The target is a DUF302 domain-containing protein from Gammaproteobacteria, and the sequence here may cover just one domain of it. The site spans several strands, part of a helix and the neighbouring loops.

Target sequence: MKASLKSLSDNIAQANDLFYLNNKSLDTVIGIMDKSLRKQGMQAEAISIDCVPLNKKIVFLLHDAKPDQADIAFGNKAGDINSTRQISLSELTVPVILTFMQEYFT

The binder is an antibody Fv, with this starting design: VH: QVQLVQSGAEVKKPGASVKVSCKAFGYTFTDYVIHWVRQAPGQGLEWVGWILPDDGGTNYAQKFQGRVTMTRDTSISTAYMELSRLRSDDTAVYYCARTAGFLGILGIWGQGTMVTVSS VL: DIQMTQSPSSVSASVGDRVTIACRASESDIKFLNWYQQRPGKAPQLLIYAVFSLLSGVPSRFSGSGSGTDFTLTINSLQPEDFATYYCQQQNRKPYTFGGGTKLEIK

Modelled complex:
Amino acid sequence: MKASLKSLSDNIAQANDLFYLNNKSLDTVIGIMDKSLRKQGMQAEAISIDCVPLNKKIVFLLHDAKPDQADIAFGNKAGDINSTRQISLSELTVPVILTFMQEYFT
Amino acid sequence: QVQLVQSGAEVKKPGASVKVSCKAFGYTFTDYVIHWVRQAPGQGLEWVGWILPDDGGTNYAQKFQGRVTMTRDTSISTAYMELSRLRSDDTAVYYCARTAGFLGILGIWGQGTMVTVSS
Amino acid sequence: DIQMTQSPSSVSASVGDRVTIACRASESDIKFLNWYQQRPGKAPQLLIYAVFSLLSGVPSRFSGSGSGTDFTLTINSLQPEDFATYYCQQQNRKPYTFGGGTKLEIK
């Protein structure tokens, strides 16, 4: 696992724990796609936060061509995209991720 | 190897229905979304909708809402698209395509099924 | 719906040439734009996803660029096997609309 992917994964896990403390009825599942996208020929890695009861998913996409940034898609289980953001990895902190989760899942 | 194999060409009269099949090989059918895209002769590509084989959930382009039904049979790893009340402008090659993971990017395409609607 | 306008509709070029194909969206902030190659009588094949990312196995002579509403596919040093029609597609919002296509003919 790349250092940038691990650092983001750790931040997402912490944000998810904090989110659960205030939203106990909303189960979320974290998925790490470090090899599966590459097996399909994509030059990227991703981490997802899936709020299964709501059919809502946040995907953090790390493109090889943009190593200091994340593209963020706010969508559903089927991969439909409702909105997107782009942010530098250095700014993608636990409080920021938690804010994204609160805004999209609540 | 990962592959989508579609049913053979169909000739239909206006007002009829057609059901095209798309059989998946080489992967876990329920893990990936199947999209349907059509192409009229000499024309570009048009998105019809998707089906999530896991739970059978669907979403259709508004243009096809009420005329298209997408289904699947997970026991034989097969997706279906049925289009009713056919018109001559429904004449097209109909493709199924599987997503490459979660993003809806269409990385694996079936060979296409020609549907001709003529009187 | 987001309309995708491709230009030119066709282009004729020689082996070794550099070819640029344009795709313009009717709405801004397109982040997920794909490029497909379709050979005559065949299904489309994905070349580029998310504007600039080449699918594994796609020759490096292909590149994608752009932002906002304006996107390009560039083929450096055109080869005979590049004779095909090329389509862009936006995946920012349903329906996932395609451009009208650009037919590339080799002289």
């Amino acid at each position: 696992m790349k250092a940038s992917l691990k650092s983001l994964s750790d931040n997402i896990a912490q944000a998810n724990d904090l989110f659960y403390l205030n939203n106990k009825s909303l189960d979320t599942v974290i998925g790490i796609m470090d090899k599966s996208l590459r097996k399909q020929g994509m030059q990227a890695e991703a981490i997802s936060i899936d709020c299964v009861p709501l059919n809502k998913k946040i995907v953090f996409l790390l493109h090889d061509a943009k190593p200091d940034q994340a593209d963020i898609a706010f969508g559903n289980k089927a991969g439909d995209i409702n909105s997107t953001r782009q942010i530098s990895l250095s700014e993608l902190t636990v409080p920021v991720i938690l804010t994204f989760m609160q805004e999209y899942f609540t | 190897q990962v592959q989508l194999v579609q049913s053979g060409a169909e000739v239909k009269k206006p007002g009829a229905s057609v059901k095209v099949s798309c059989k998946a090989f080489g992967y876990t059918f329920t893990d990936y979304v199947i999209h349907w895209v059509r192409q009229a002769p000499g024309q570009g590509l048009e998105w019809v909708g998707w089906i999530l084989p896991d739970d059978g959930g669907t979403n259709y382009a508004q243009k096809f809402q009420g005329r298209v039904t997408m289904t699947r049979d997970t026991s034989i790893s097969t997706a279906y698209m049925e289009l009713s009340r056919l018109r001559s402008d429904d004449t097209a090659v109909y493709y199924c395509a599987r997503t490459a993971g979660f993003l809806g990017i269409l990385g694996i395409w079936g060979q296409g099924t020609m549907v001709t609607v003529s009187s | 719906d987001i309309q995708m306008t491709q230009s030119p509709s066709s282009v004729s070029a020689s082996v070794g040439d550099r070819v640029t194909i344009a795709c313009r969206a009717s709405e801004s902030d397109i982040k997920f734009l794909n490029w497909y190659q379709q050979r005559p009588g065949k299904a489309p094949q994905l070349l580029i996803y998310a504007v600039f990312s080449l699918l594994s196995g796609v020759p490096s002579r292909f590149s994608g660029s752009g932002s906002g509403t304006d996107f390009t596919l560039t083929i450096n040093s055109l080869q005979p096997e590049d004779f095909a029609t090329y389509y862009c597609q936006q995946q920012n919002r349903k329906p996932y609309t395609f451009g009208g296509g650009t037919k590339l003919e080799i002289k």

Numbering runs sequentially along each chain and follows no antibody scheme. Binder residues are marked heavy-chain or light-chain, and unmarked residues belong to the target. All structures and outcomes below are computed predictions, untested by experiment. Each step edits the best design so far, called the incumbent.

Step 1 is heavy-chain W50R, and relative to the incumbent, predicted binding is essentially unchanged. The tryptophan, in CDR-H2, lies against A78 and D80 and hydrogen bonds to D80. Arginine replaces those contacts with a salt bridge to D80. A positive side chain suits this acidic spot, but the charge pair seems only to make up for what the ring provides. The starting design remains the incumbent.

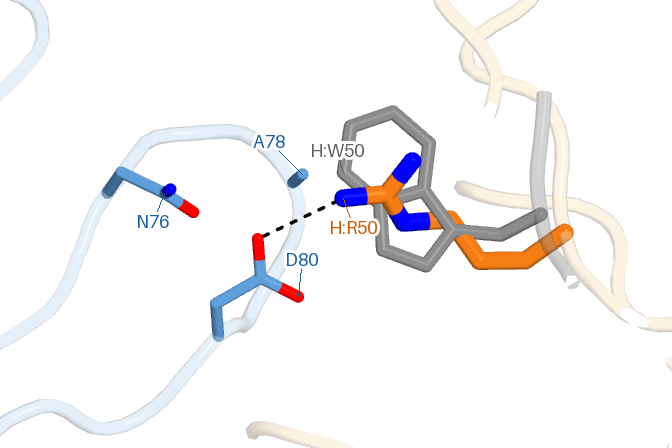
Heavy-chain W50R beside target N76, A78 and D80, with the old side chain in gray, the new one in orange and target residues in blue. Here and below, any dashes link polar atoms that lie close in one sampled model; the text counts only contacts that most of the models share.

After light-chain K94R in step 2, the binder is predicted to hold the target more loosely than the incumbent does. The CDR-L3 lysine rests against D80 and forms a salt bridge with it. The arginine cannot be placed reliably, so there are no new contacts to explain the loss. Its broader tip may fit poorly here, even though the charge is the same. Lysine stays.

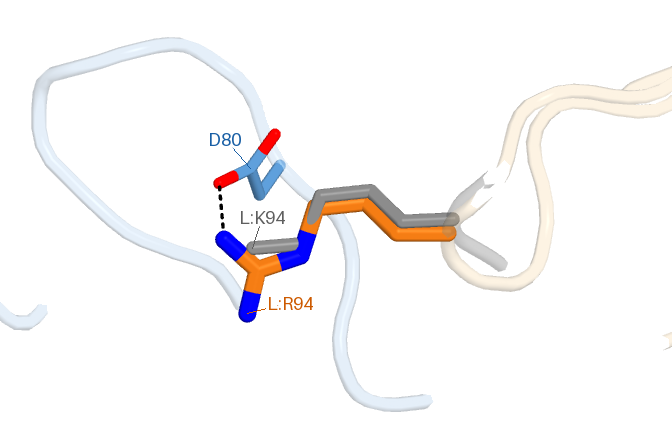
Light-chain K94R, shown with target D80.

As far as predicted binding goes, light-chain K31S in step 3 is neutral. In CDR-L1, the lysine leans on the strand residue T84, whereas serine hydrogen bonds to it. Exchanging the touch of a long, flexible chain for a small polar contact appears to be an even trade, perhaps because both hydroxyls could bond just as well to water. The edit is not carried forward.

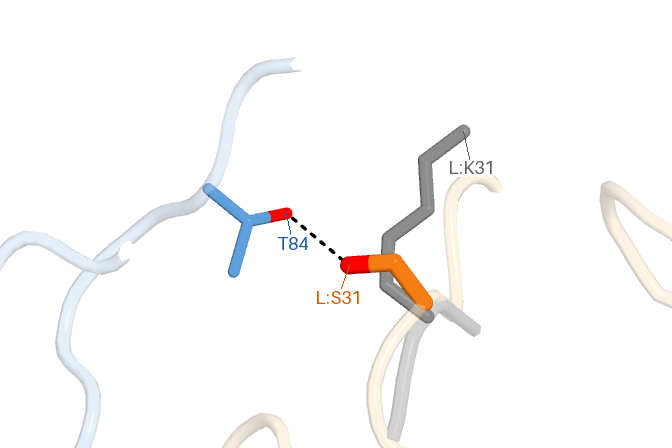
Light-chain K31S next to target T84.

Step 4 is heavy-chain D54E, and modelled binding stays level with the incumbent's. Aspartate at this CDR-H2 position forms a salt bridge with K77 in a target loop, and glutamate does the same. The flexible target lysine can probably accommodate an acid of either length. Aspartate is retained.

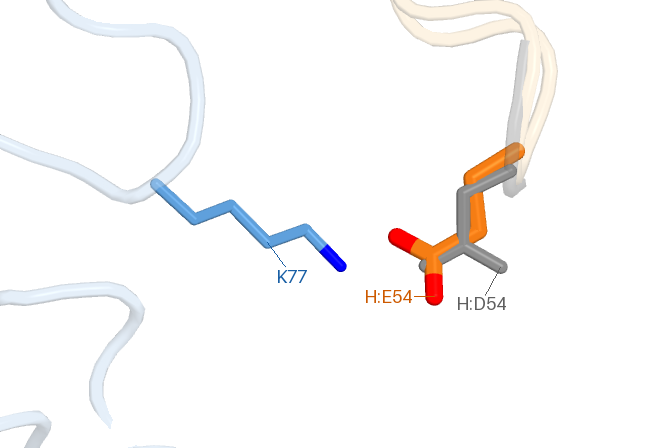
Heavy-chain D54E, shown with target K77.

After heavy-chain F102N in step 5, the binder is expected to hold on about as tightly as the incumbent. The CDR-H3 phenylalanine sits against the hydrophobic side chains of M33 and V59. Asparagine, though smaller and polar, reaches both, and the neighbouring heavy-chain L103 gains contact with V59. That adjustment may offset the loss of the ring. The incumbent is unchanged.

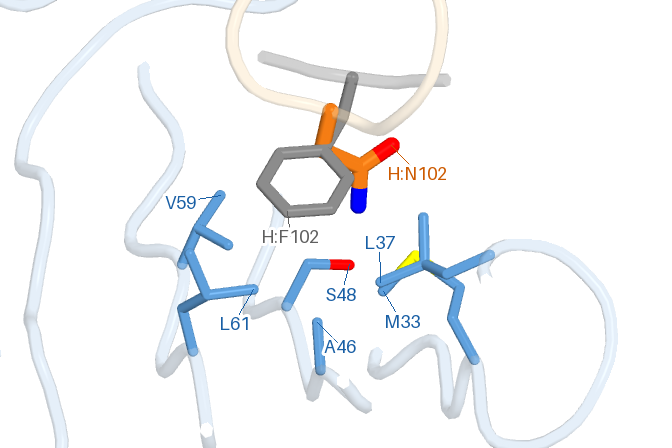
Heavy-chain F102N among target M33, L37, A46, S48, V59 and L61.

For predicted binding, light-chain N92Q in step 6 is beneficial. The CDR-L3 asparagine only grazes I81 and T84, and so does the glutamine, so the contacts do not explain the gain. Glutamine carries the same amide on a longer chain, which could help it reach the target surface. This variant becomes the incumbent.

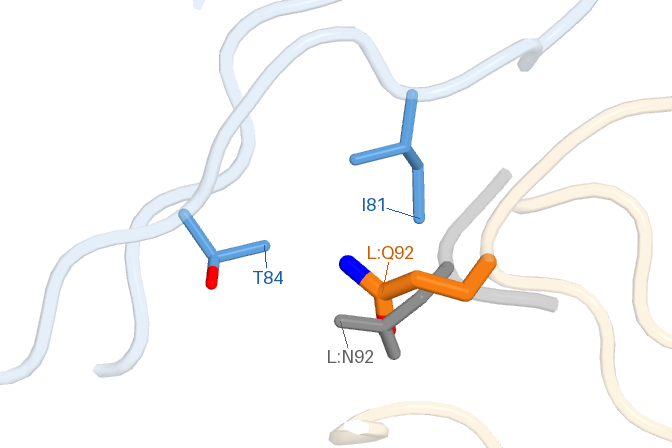
Light-chain N92Q near target I81 and T84.

Step 7 is heavy-chain F102G, and against the new incumbent, predicted binding deteriorates. In this incumbent the phenylalanine nestles among M33, L37, A46 and V59. Glycine makes only glancing contact with M33, V59 and G79, while elsewhere light-chain L55 picks up M42. Removing the side chain probably leaves the hydrophobic patch uncovered and may also loosen CDR-H3, problems that asparagine would partly avoid. The edit is dropped.

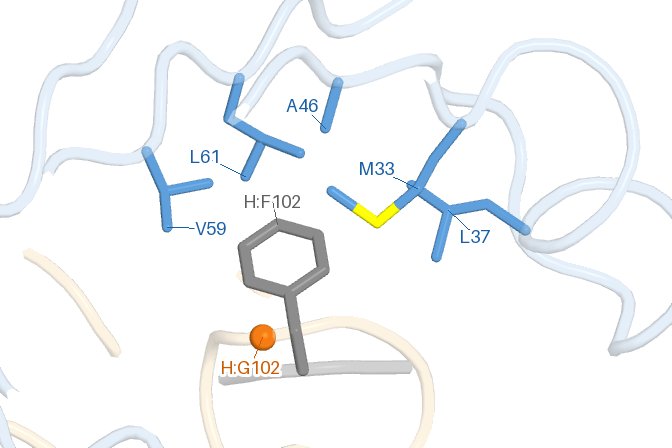
Heavy-chain F102G with target M33, L37, A46, V59 and L61.

With heavy-chain F102L in step 8, the modelled hold on the target is about as tight as the incumbent's. Leucine lies against K57 in place of the ring's partners M33, L37, A46 and V59, and light-chain F52 gains contact with H63. The new contacts may compensate for the old. Together with the asparagine and glycine variants, this suggests that the position needs a side chain, though not necessarily an aromatic one. Phenylalanine stays.

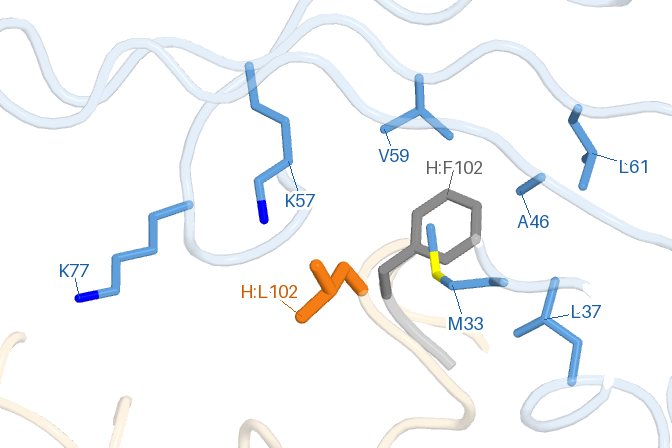
Heavy-chain F102L amid target M33, L37, A46, K57, V59, L61 and K77.

In terms of computed binding, heavy-chain L103F in step 9 is neutral. In the incumbent, this CDR-H3 leucine just brushes L61, A73 and G79, and the larger phenylalanine settles against V59. Both side chains suit such nonpolar surroundings, and the extra bulk brings no evident advantage. Leucine is kept.

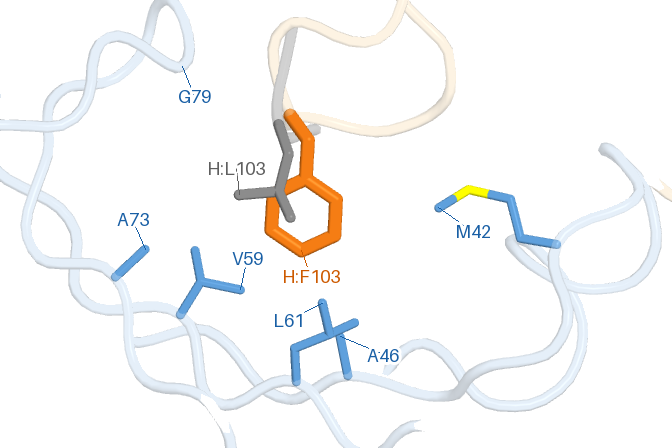
Heavy-chain L103F with target M42, A46, V59, L61, A73 and G79.

Step 10 is light-chain F32Y, and predicted binding remains much the same as the incumbent's. The CDR-L1 ring rests on I81 and T84 with or without the added hydroxyl. The shared aromatic ring presumably does the work, and the hydroxyl shows no hydrogen bond to the target. The edit is set aside.

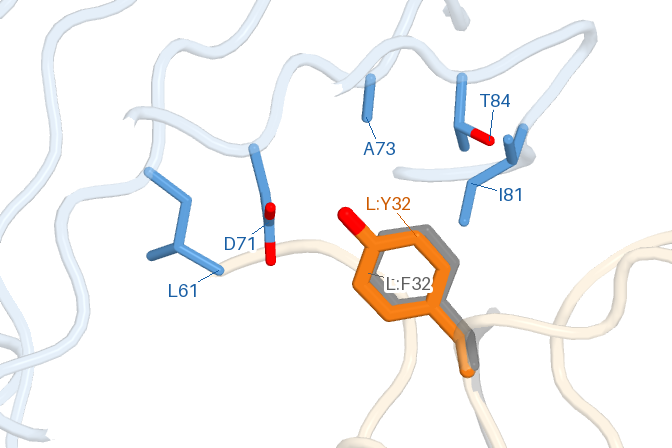
Light-chain F32Y beside target L61, D71, A73, I81 and T84.

After heavy-chain V33F in step 11, the binder is predicted to hold the target far more loosely than the incumbent does. The CDR-H1 valine sits against A78 in a target loop. No dependable placement emerges for the phenylalanine, so the cause is uncertain. One plausible reading is that the loop comes too close to leave room for a ring. Valine stays.

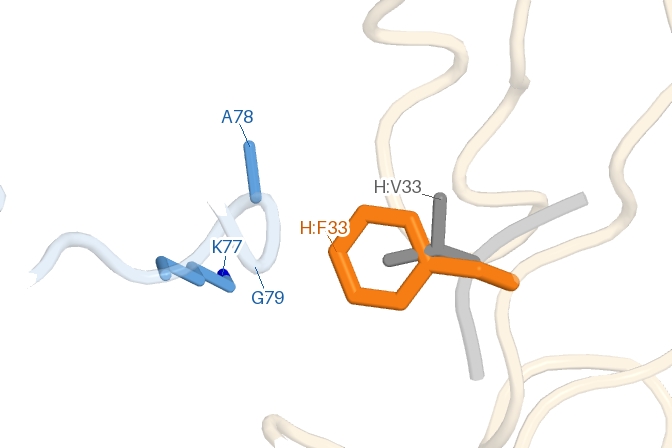
Heavy-chain V33F by target K77, A78 and G79.

As far as predicted binding goes, light-chain K31I in step 12 is strongly beneficial. The incumbent's lysine scarcely reaches T84, whereas isoleucine fits against D71, T84 and Q86 on the target's strands. These residues are polar, but their side-chain carbons offer a surface that a compact, branched hydrophobic group can cover. Since serine makes little difference here on the starting design, the gain probably comes from this fit more than from removing the charge. The edit joins light-chain N92Q in the incumbent.

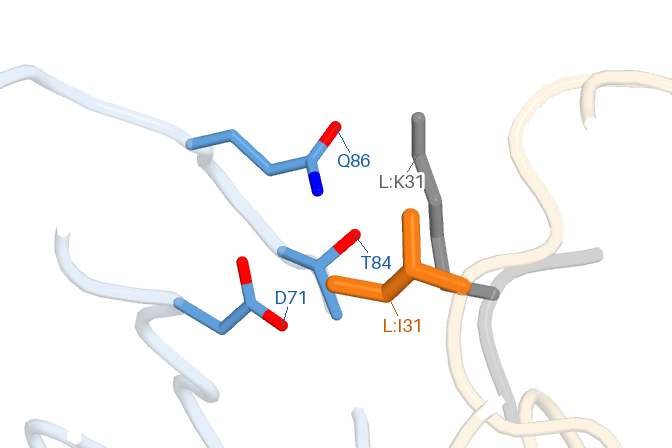
Light-chain K31I with target D71, T84 and Q86.

Step 13 is light-chain L55Q, and relative to the incumbent, predicted binding deteriorates sharply. The CDR-L2 leucine lies over G41, just past the target helix, where the absence of a side chain allows a close approach. Glutamine instead hydrogen bonds to the backbone of Q40. That bond apparently cannot repay the lost nonpolar contact and the cost of taking an amide out of water. Leucine is retained.

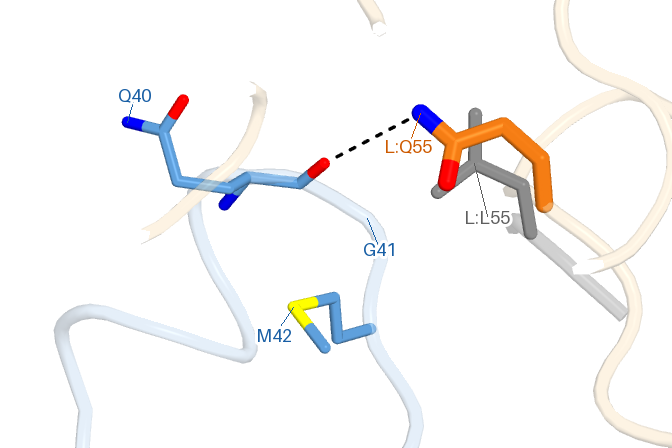
Light-chain L55Q alongside target Q40, G41 and M42.

After heavy-chain D54E in step 14, now tried alongside the retained light-chain edits, the expected hold is about as tight as the incumbent's. Either acid again forms a salt bridge with K77. The agreement with step 4 supports the idea that this small difference in length matters little. The incumbent keeps aspartate.

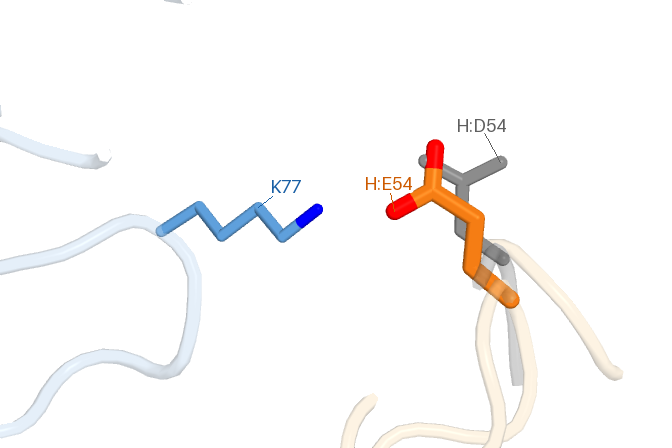
Heavy-chain D54E next to target K77.

For modelled binding, heavy-chain G107L in step 15 is beneficial. The CDR-H3 glycine has no consistent contact with the target, while leucine reaches the helix residue Q40. The surroundings shift too: heavy-chain A100 gains a backbone hydrogen bond to Q40, and heavy-chain Y32 no longer rests against it. The leucine may fill space beside the helix and steady CDR-H3, though its own contact cannot be separated from these shifts. The edit is carried forward.

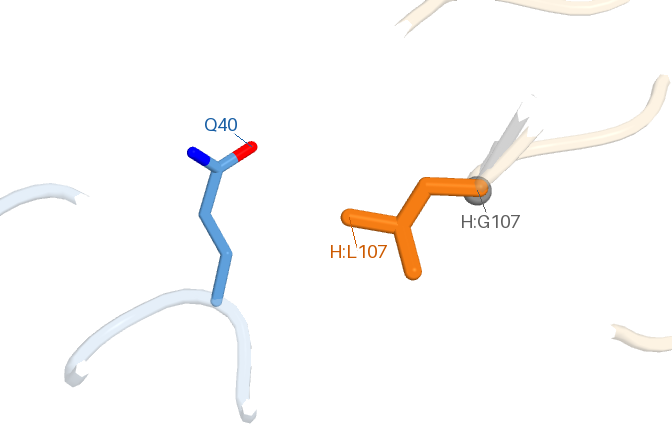
Heavy-chain G107L, shown with target Q40.

The best design of the series combines light-chain K31I/N92Q with heavy-chain G107L. It is predicted to bind far better than the starting design, and its interface is modelled with confidence.

Final design: VH: QVQLVQSGAEVKKPGASVKVSCKAFGYTFTDYVIHWVRQAPGQGLEWVGWILPDDGGTNYAQKFQGRVTMTRDTSISTAYMELSRLRSDDTAVYYCARTAGFLGILLIWGQGTMVTVSS VL: DIQMTQSPSSVSASVGDRVTIACRASESDIIFLNWYQQRPGKAPQLLIYAVFSLLSGVPSRFSGSGSGTDFTLTINSLQPEDFATYYCQQQQRKPYTFGGGTKLEIK

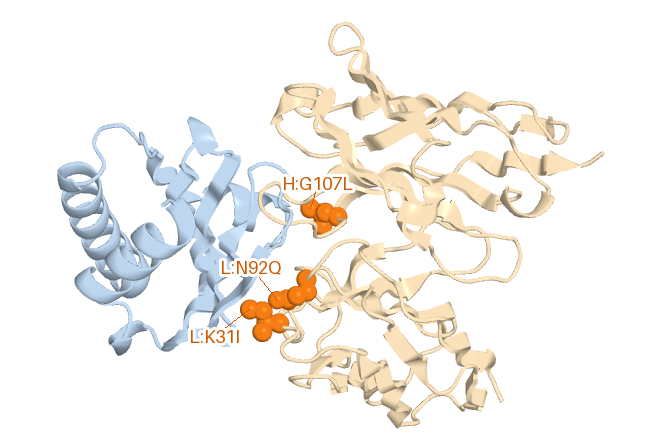
The whole final complex, with the target in pale blue, the binder in pale orange and the side chains that differ from the start as orange spheres.

On the target's strands, the predictions favor close cover by nonpolar side chains. That means isoleucine at light-chain 31 against D71, T84 and Q86, and an aromatic ring at light-chain 32 over I81 and T84. Beside them, glutamine is preferred to asparagine at light-chain 92, and it hydrogen bonds to T84 in the final model. Heavy-chain F102 and L103 cover M33, L37, V59 and L61 with some latitude: asparagine or leucine serves at the former, and phenylalanine at the latter.

Around the end of the helix, they favor leucine at heavy-chain 107 against Q40 and at light-chain 55 against G41. Hydrogen bonds surround these contacts, from heavy-chain R98 and A100 to Q40, and from light-chain S56 and Y49 to the backbones of G41 and Q43 respectively.

Along the loop from K77 to D80, the favored design pairs charges and keeps a small side chain, valine, at heavy-chain 33 opposite A78. D80 is held by light-chain K94, with hydrogen bonds from heavy-chain W50 and light-chain Y96. K77 meets a CDR-H2 acid, which is heavy-chain D54 at the start and heavy-chain D55 in the final model.

The predictions argue most strongly against a bulky ring at heavy-chain 33 and a polar amide at light-chain 55. They also disfavor glycine at heavy-chain 102 and arginine in place of lysine at light-chain 94.